# A helical minibinder against TraF

The binder covers a patch of β-strands and neighbouring loops, flanked by helices, on the conjugal transfer protein TraF from Enterobacteriaceae. This surface mixes hydrophobic side chains with aspartates, asparagines and exposed backbone groups.

Target sequence: PPTGAASSPSKEEKVDLNSKWLKENMPRLLTQAMDNPTAENLSRYYTAQRLMLDISTRFSDKSKDYFLKNPMMSEKRRQPVEKVALDAHRTVVEKNQQTVMKDIFTKSGLFFFFQSTCQFCHEESQIVQFMQNYYSVDILPISMDGRPLHNGLFQDFNIPNAQIIDQFKIREVPTIFLVSKDGTSAQRISEGMISADELKNTIILAAKGMNLIDDAS

Starting binder, 67 residues: MFSEEEARKIALSAIEELEEEGVIKSEEDRELALRIFRRNLNFFRKFDEEEFIKKFAWRVAVSINFR

Backbone model:
């Protein structure tokens, strides 16, 4: 059995499903699903995980908006004097991130490792597809079990041989690598599910470490 | 946006270049490249010819190395 020590969940009286409840109960839900992977237990865990991701995303979005409206609460402040200037600043920051990401992806692509029966892979594939559509990034989908995702995404997948599994050391799915287009470097971006915001941030850090970001070319 | 026939000509030209460069070394490699083209036609045909060739060639090369 898993070593994550959590009480069995289930028929407790309902409390609000908020961040406190989720933080306290996620380990228990995971342990129960791992120990006894019935459809009910899996559904409970994945539903709770999805809710936690939604709450985290909402908090991040609201915090960004809050700091734009309350610059003195920010660690680092450059304060536009007017609301119009604040809106323009926000737009410029978003455009700069888009430009950096597109520059990275002219020099690199993503390897997306999945299995057909992996629920996290189905969810992560939606994020990877969003990245593909929004940034035109090159994706190599790789099915570790040779079967397609049930949601219909990435049906053009490759099947890895043993050499590739050993070279990339794939231990779990989903796994995402950033791979330079010249084939000289690759960096593991994630093991397990990762949010779109975390994925973008990790890609930027990896690209810096791989020397993919430069001033001009 | 390229017609299917136009896109196929571009992909075949890219395949010939990859054969000359030694990236495509067998009929199996060539068939993989054609499958990539067919499965992704709508994705590749959105780009101008230069970008199409870059994206397609990359997908083929990595797919051969990691299949």
């Amino acid at each position: 059995p898993p070593t994550g020590a959590a009480s069995s969940p289930s028929k407790e009286e309902k409390v609000d499903l908020n961040s406190k409840w989720l933080k306290e109960n996620m380990p228990r839900l995971l342990t129960q699903a791992m120990d006894n992977p019935t459809a009910e237990n899996l559904s409970r865990y994945y539903t709770a995980q999805r809710l936690m991701l939604d709450i985290s995303t909402r908090f991040s979005d609201k915090s960004k908006d809050y700091f734009l409206k309350n610059p003195m609460m920010s660690e680092k402040r450059r304060q536009p004097v007017e609301k119009v200037a604040l809106d323009a600043h926000r737009t410029v920051v978003e455009k700069n991130q888009q430009t950096v990401m597109k520059d990275i992806f002219t020099k690199s692509g993503l390897f997306f490792f999945f299995q057909s029966t992996c629920q996290f892979c189905h969810e992560e594939s939606q994020i990877v597809q969003f990245m593909q559509n929004y940034y035109s990034v090159d994706i190599l989908p790789i099915s570790m079990d040779g079967r397609p995702l049930h949601n219909g995404l990435f049906q053009d997948f490759n099947i890895p041989n043993a050499q590739i599994i050993d070279q990339f050391k794939i231990r779990e799915v989903p796994t995402i690598f950033l791979v330079s287009k010249d084939g000289t470097s690759a960096q593991r971006i994630s093991e397990g599910m990762i949010s779109a915001d975390e994925l973008k941030n990790t890609i930027i850090l990896a690209a810096k470490g791989m020397n993919l970001i430069d001033d001009a070319s | 946006m390229f017609s299917e026939e136009e896109a196929r000509k571009i992909a075949l030209s890219a395949i010939e270049e990859l054969e000359e460069e030694g990236v495509i070394k067998s009929e199996e490699d060539r068939e993989l490249a054609l499958r990539i083209f067919r499965r992704n036609l709508n994705f590749f045909r959105k780009f101008d010819e230069e970008e199409f060739i870059k994206k397609f060639a990359w997908r083929v090369a990595v797919s051969i190395n990691f299949r």

All structures and outcomes here are computed predictions, and none has been checked by measurement.

At the start, the binder relies mainly on helix 3. Its W58, V62 and F66 gather around target F111, while its K55 and R59 form salt bridges with target D138 and D156, respectively. Each trial is compared with the working design, meaning the best design so far.

## The end of helix 3 and the face of helix 2

Trial 1. What F43Q/F66I/R67Y produces is weaker predicted binding. In the working design, binder F66 rests against target F111, I164 and F168, the backbone of binder R67 hydrogen-bonds to target N161, and binder F43 grazes target Q132. The variant cannot be placed reliably, so its contacts are unknown. A smaller, branched isoleucine may cover the hydrophobic patch less well, but its effect is not isolated.

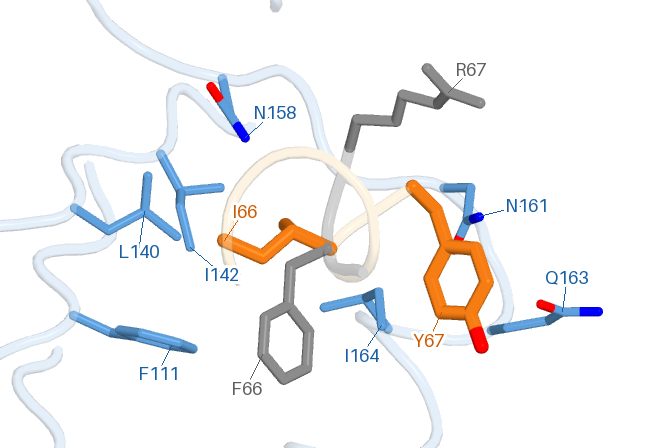
F66I and R67Y laid onto the earlier pose, with old side chains in gray, new ones in orange, and target residues including F111, N161 and I164 in blue. Throughout, dashed lines are the polar contacts of just the one model drawn; the description keeps to bonds found in a majority of the models.

Trial 2. Predicted affinity class for R39K/F43L: compromised. Both positions lie on binder helix 2, where R39 only brushes target Q155 and F157, and F43 only brushes target Q132. The substitutions preserve charge and hydrophobicity, and with no dependable pose for the variant, these faint contacts do not explain the loss.

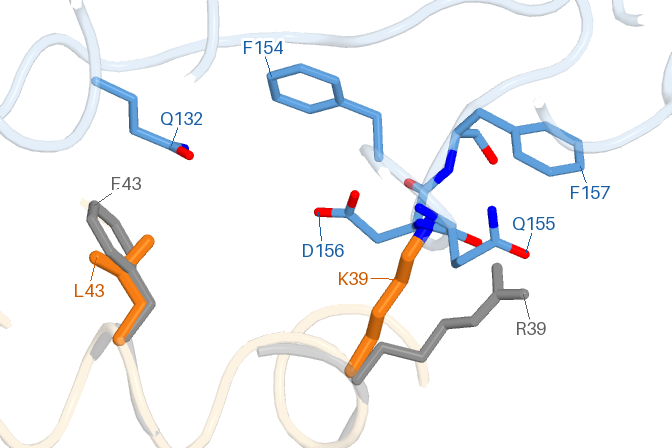
R39K and F43L overlaid on the earlier pose, near target Q132, Q155, D156 and F157.

Trial 3. For the S63T/F66L variant, the computed strength of binding persists at about the same level. Binder S63 hydrogen-bonds to target N158, and threonine retains a hydroxyl, while leucine keeps position 66 hydrophobic opposite target F111 and I164. That similarity may explain the tolerance, although the new contacts are uncertain. The starting sequence remains the working design.

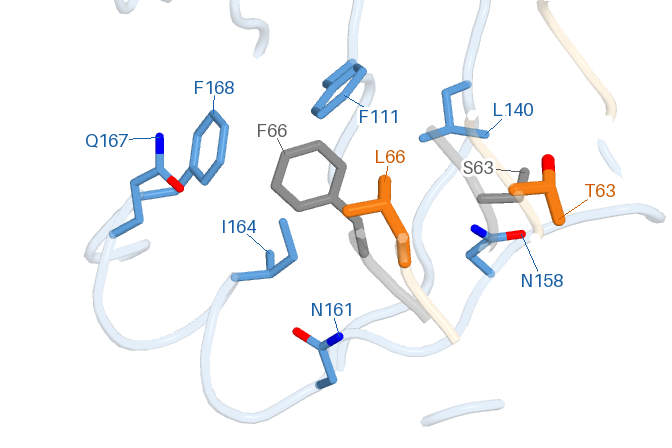
F66L and S63T with target F111, N158, I164 and F168.

Trial 4. With N40F/V62I/F66H in place, predicted binding falls. Beforehand, binder N40 lies against target D156, and binder V62 and F66 both touch target F111. The variant's placement is unresolved. Phenylalanine may be a poor neighbour for an aspartate, histidine may be too polar for the hydrophobic patch, or isoleucine may crowd it. None is carried forward.

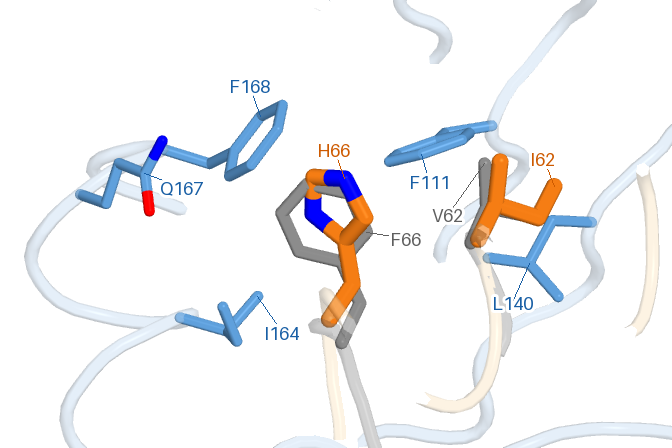
F66H and V62I superimposed on the earlier pose, beside target F111, L140, I164 and F168.

## Helix 3 along the target's strands

Trial 5. In the event of K55R/F66M, affinity for the target will probably increase greatly. Binder R55 keeps the salt bridge to target D138, lies against that residue and adds a hydrogen bond to the backbone of target S136, despite approaching the positive target K181. Binder M66 gives up target F168 but nestles among F111, L140, I142, N158, P160 and I164, and its backbone hydrogen-bonds to target N161.

The pose also shifts: binder F43 settles onto target S136, V137 and D138, while binder N40 stops leaning on target D156. Flexible methionine plausibly fits where a rigid ring cannot, and arginine offers more hydrogen-bond donors than lysine, but neither can be credited alone. Both enter the working design.

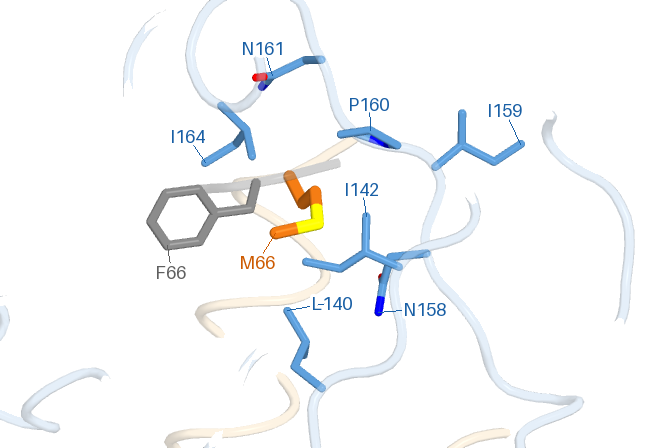
F66M among target L140, I142, N158, P160, N161 and I164.

Trial 6. What V62E/R67I produces is much weaker modelled binding. Binder V62 sits against target F111 and L140, whereas binder R67 now only skims target N161. No trustworthy pose emerges. Burying a carboxylate against hydrophobic strand residues is a likely cost, though the substitution at 67 may contribute.

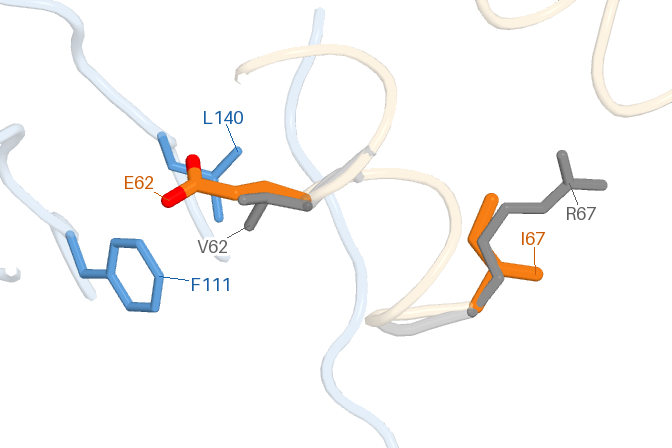
V62E and R67I laid onto the earlier pose, with target F111 and L140.

Trial 7. Expected affinity class for F43Y/R55F/M66L: severely compromised. Phenylalanine cannot reproduce the bonds from binder R55 to target D138 and S136. Leucine at 66 may fit less well than methionine beside target L140 and I142, and tyrosine at 43 adds a hydroxyl to a ring already close to the target. Without a reliable placement, all of these remain possible causes.

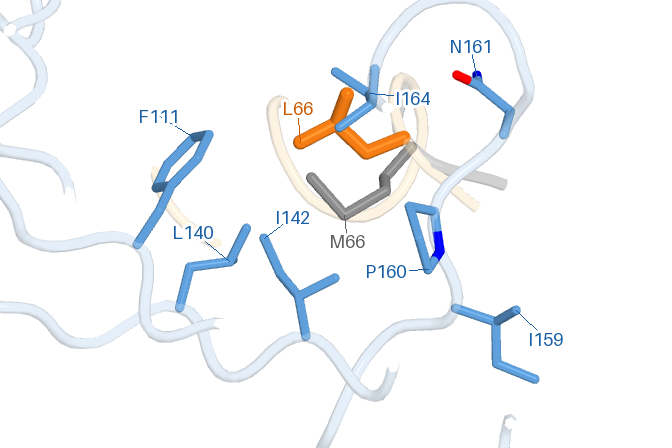
M66L overlaid on the earlier pose, amid target F111, L140, I142, P160 and I164.

Trial 8. For the R55N/W58E variant, the predicted strength of binding shrinks sharply. Binder W58 spreads its ring across target F111, D138 and K181, next to the salt bridge made by binder R55. The new contacts are undetermined, but the pair removes a positive charge and a broad aromatic surface, and may set a negative charge against target D138. The working design is still that of trial 5.

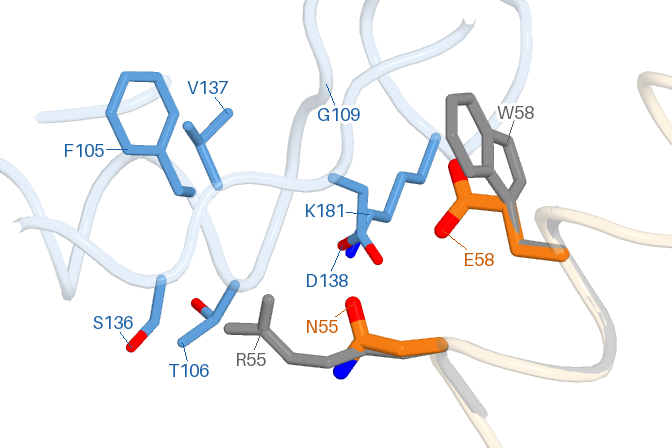
R55N and W58E superimposed on the earlier pose, near target G109, S136, D138 and K181.

## Helix 2 and the polar rim

Trial 9. With F2L/K46R/A61S in place, computed binding rises. Binder K46 hardly reaches target N133, but R46 hydrogen-bonds to the backbone of target Q132 and N133, and to S136. Arginine's guanidinium group seems well suited to the oxygens available where this target helix gives way to a loop. Binder positions 2 and 61 make no lasting target contact before or after, so K46R is the most visible explanation, though it is not tested alone. All three substitutions join the working design.

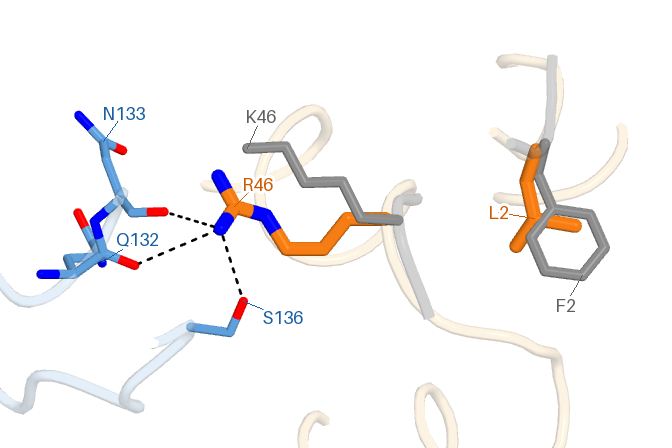
K46R and F2L, shown with target Q132, N133 and S136.

Trial 10. In the event of R46K/V62P/S63T, affinity is expected to decrease steeply. The variant has no clear binding position. Returning to lysine probably forfeits the bonds from binder R46 to target Q132, N133 and S136. Proline at 62 may distort helix 3 where it meets target F111 and L140. Threonine at 63, opposite target N158, is less suspect given trial 3, although that trial precedes the pose shift.

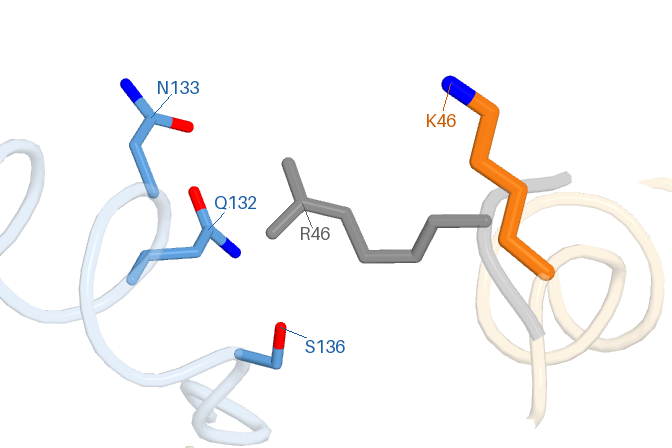
R46K laid onto the earlier pose, beside target Q132, N133 and S136.

Trial 11. What F43Y/E51G/S63N produces is far weaker predicted binding. Binder F43 lies across target Q132, S136, V137 and D138, binder S63 bonds to target N158, and binder E51 makes only glancing contact with target T106. The new arrangement is uncertain. Tyrosine at 43 features in another large loss, but glycine could also loosen helix 3, and asparagine could upset the hydrogen bond at 63.

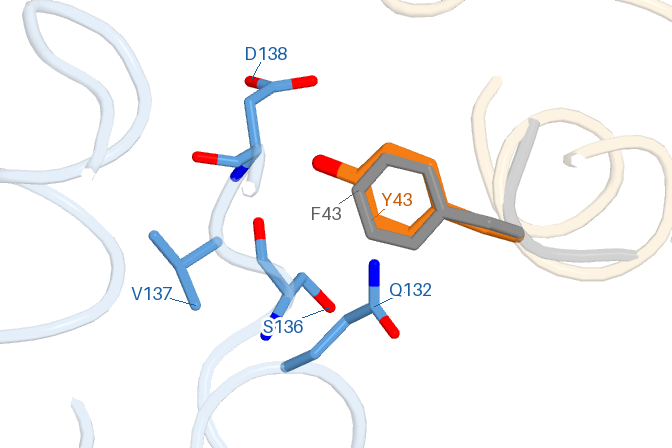
F43Y overlaid on the earlier pose, with target Q132, S136, V137 and D138.

Trial 12. Modelled affinity class for R39K/N40E/R46M: compromised. In the working design, binder R39 now hydrogen-bonds to the backbone of target Q155, and binder N40 to target D156. Lysine at 39 still touches D156 but loses the backbone bond, and glutamate at 40 trades its bond for a like charge beside that aspartate. Methionine at 46 loses arginine's bonds and merely grazes target S136, while binder M66 slips off target L140. Lost hydrogen bonds and charge repulsion plausibly act together.

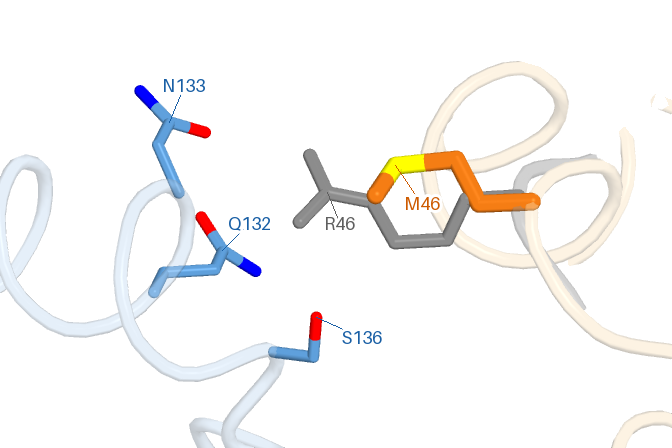
R46M next to target Q132, N133 and S136.

## Packing surfaces on helices 2 and 3

Trial 13. For the R39P/F43L/R67K variant, the expected strength of binding shrinks. Binder P39 stays against target D156 but loses the bond to target Q155, and may strain helix 2. Binder L43 keeps target Q132 and S136 without reaching V137 or D138, suggesting that leucine is too small to span this loop. Binder K67 retains the backbone bond to target N161, and a new one from binder S63 to target N158 apparently does not offset the losses.

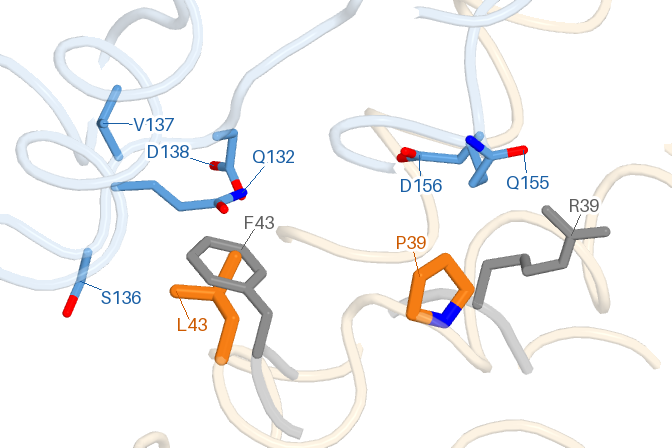
F43L and R39P with target Q132, S136, V137, D138, Q155 and D156.

Trial 14. With V62Y/N65T/M66F in place, modelled binding falls. Binder Y62 still meets target F111 and L140, and binder T65, like the asparagine, scarcely contacts target N161. Binder F66 keeps methionine's neighbours and its bond to the backbone of target N161, but loses the other hydrogen bond to that residue. Binder W58 and R59 even gain contact with target V179 and I139, respectively. The contacts explain little here, though the bulky rings may fit less comfortably.

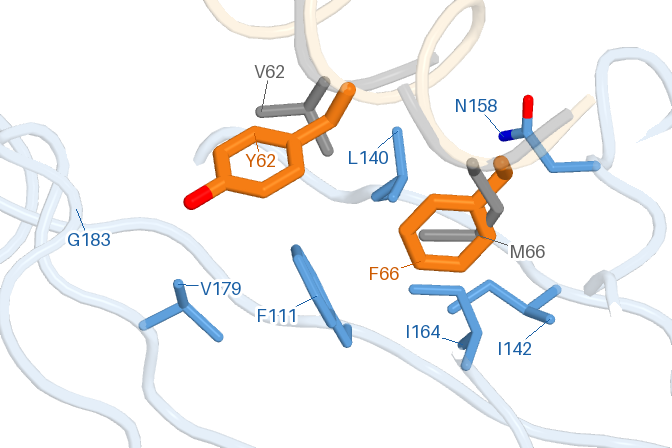
M66F and V62Y among target F111, L140, I142, I164 and V179.

Trial 15. In the event of R39Q/F43L, affinity is predicted to decrease. Binder Q39 rests against target Q155 and D156 without arginine's hydrogen bond, and binder L43 holds only target S136. Elsewhere, binder R35 gains contact with target D156, binder R46 leans on target N133, and binder N40 bonds to target Q132. These gains seem insufficient to replace what is lost. As in trials 2 and 13, positions 39 and 43 change together, so their effects cannot be separated.

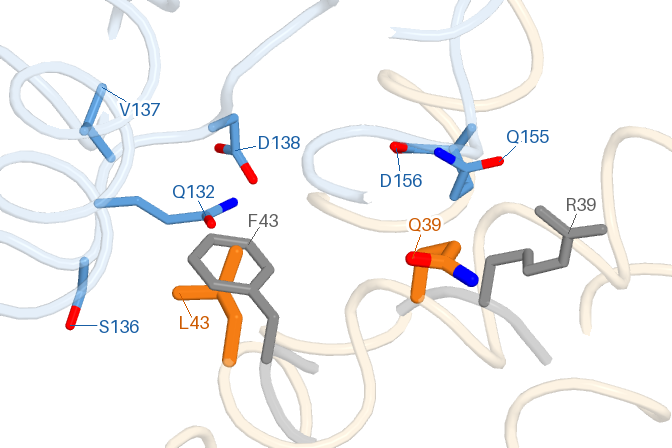
F43L and R39Q beside target Q132, S136, D138, Q155 and D156.

Trial 16. What F43D/R55H/R67Y produces is much weaker computed binding. The variant cannot be positioned with any certainty. Aspartate at 43 would replace a packed ring with a negative charge near target D138, and the shorter, mostly neutral histidine at 55 is unlikely to sustain the salt bridge there. Binder R67 bonds to target N161 through its backbone, so the role of tyrosine is unclear.

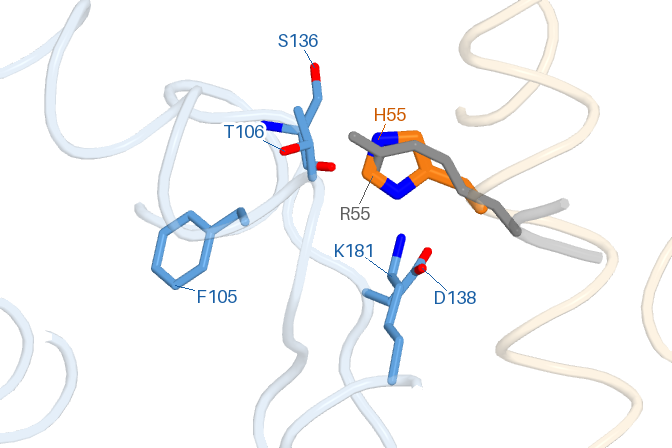
R55H with target F105, T106, S136, D138 and K181.

## The whole interface

The best design overall is that of trial 9, which carries F2L/K46R/K55R/A61S/F66M. It has a confidently modelled interface and is predicted to bind far better than the start.

Final sequence: MLSEEEARKIALSAIEELEEEGVIKSEEDRELALRIFRRNLNFFRRFDEEEFIKRFAWRVSVSINMR

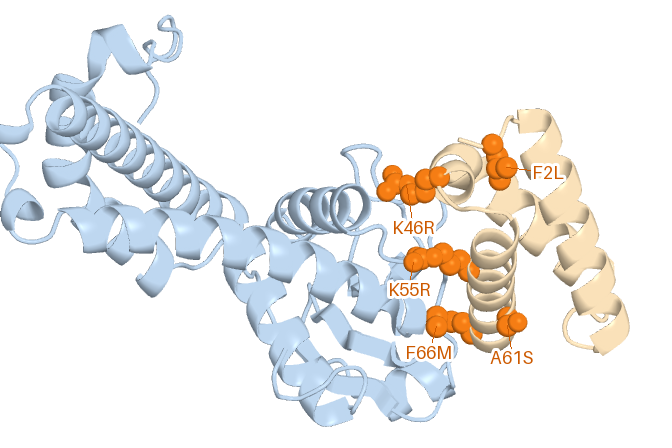
The whole final complex, with the target in pale blue, the binder in pale orange and the side chains that differ from the start as orange spheres.

The predictions favor a hydrophobic centre on binder helix 3: a broad tryptophan at 58 and a compact valine at 62 over target F111, and a flexible methionine at 66 reaching toward target L140, I142 and I164. On helix 2, they favor phenylalanine at 43 across the target's S136 to D138 loop.

Around this centre, they favor hydrogen-bond donors. Binder arginines at 39, 46, 55 and 59 all reach the target backbone, with R55 and R59 also pairing with target D138 and D156. Small, neutral polar residues suit binder positions 40 and 63, opposite target D156 and N158.

Because every trial combines substitutions, the cautions are inferences. The predictions argue against acidic residues near the target's aspartates or hydrophobic strands, proline within the contacting helices, added bulk at 62, and smaller or more polar side chains at 43.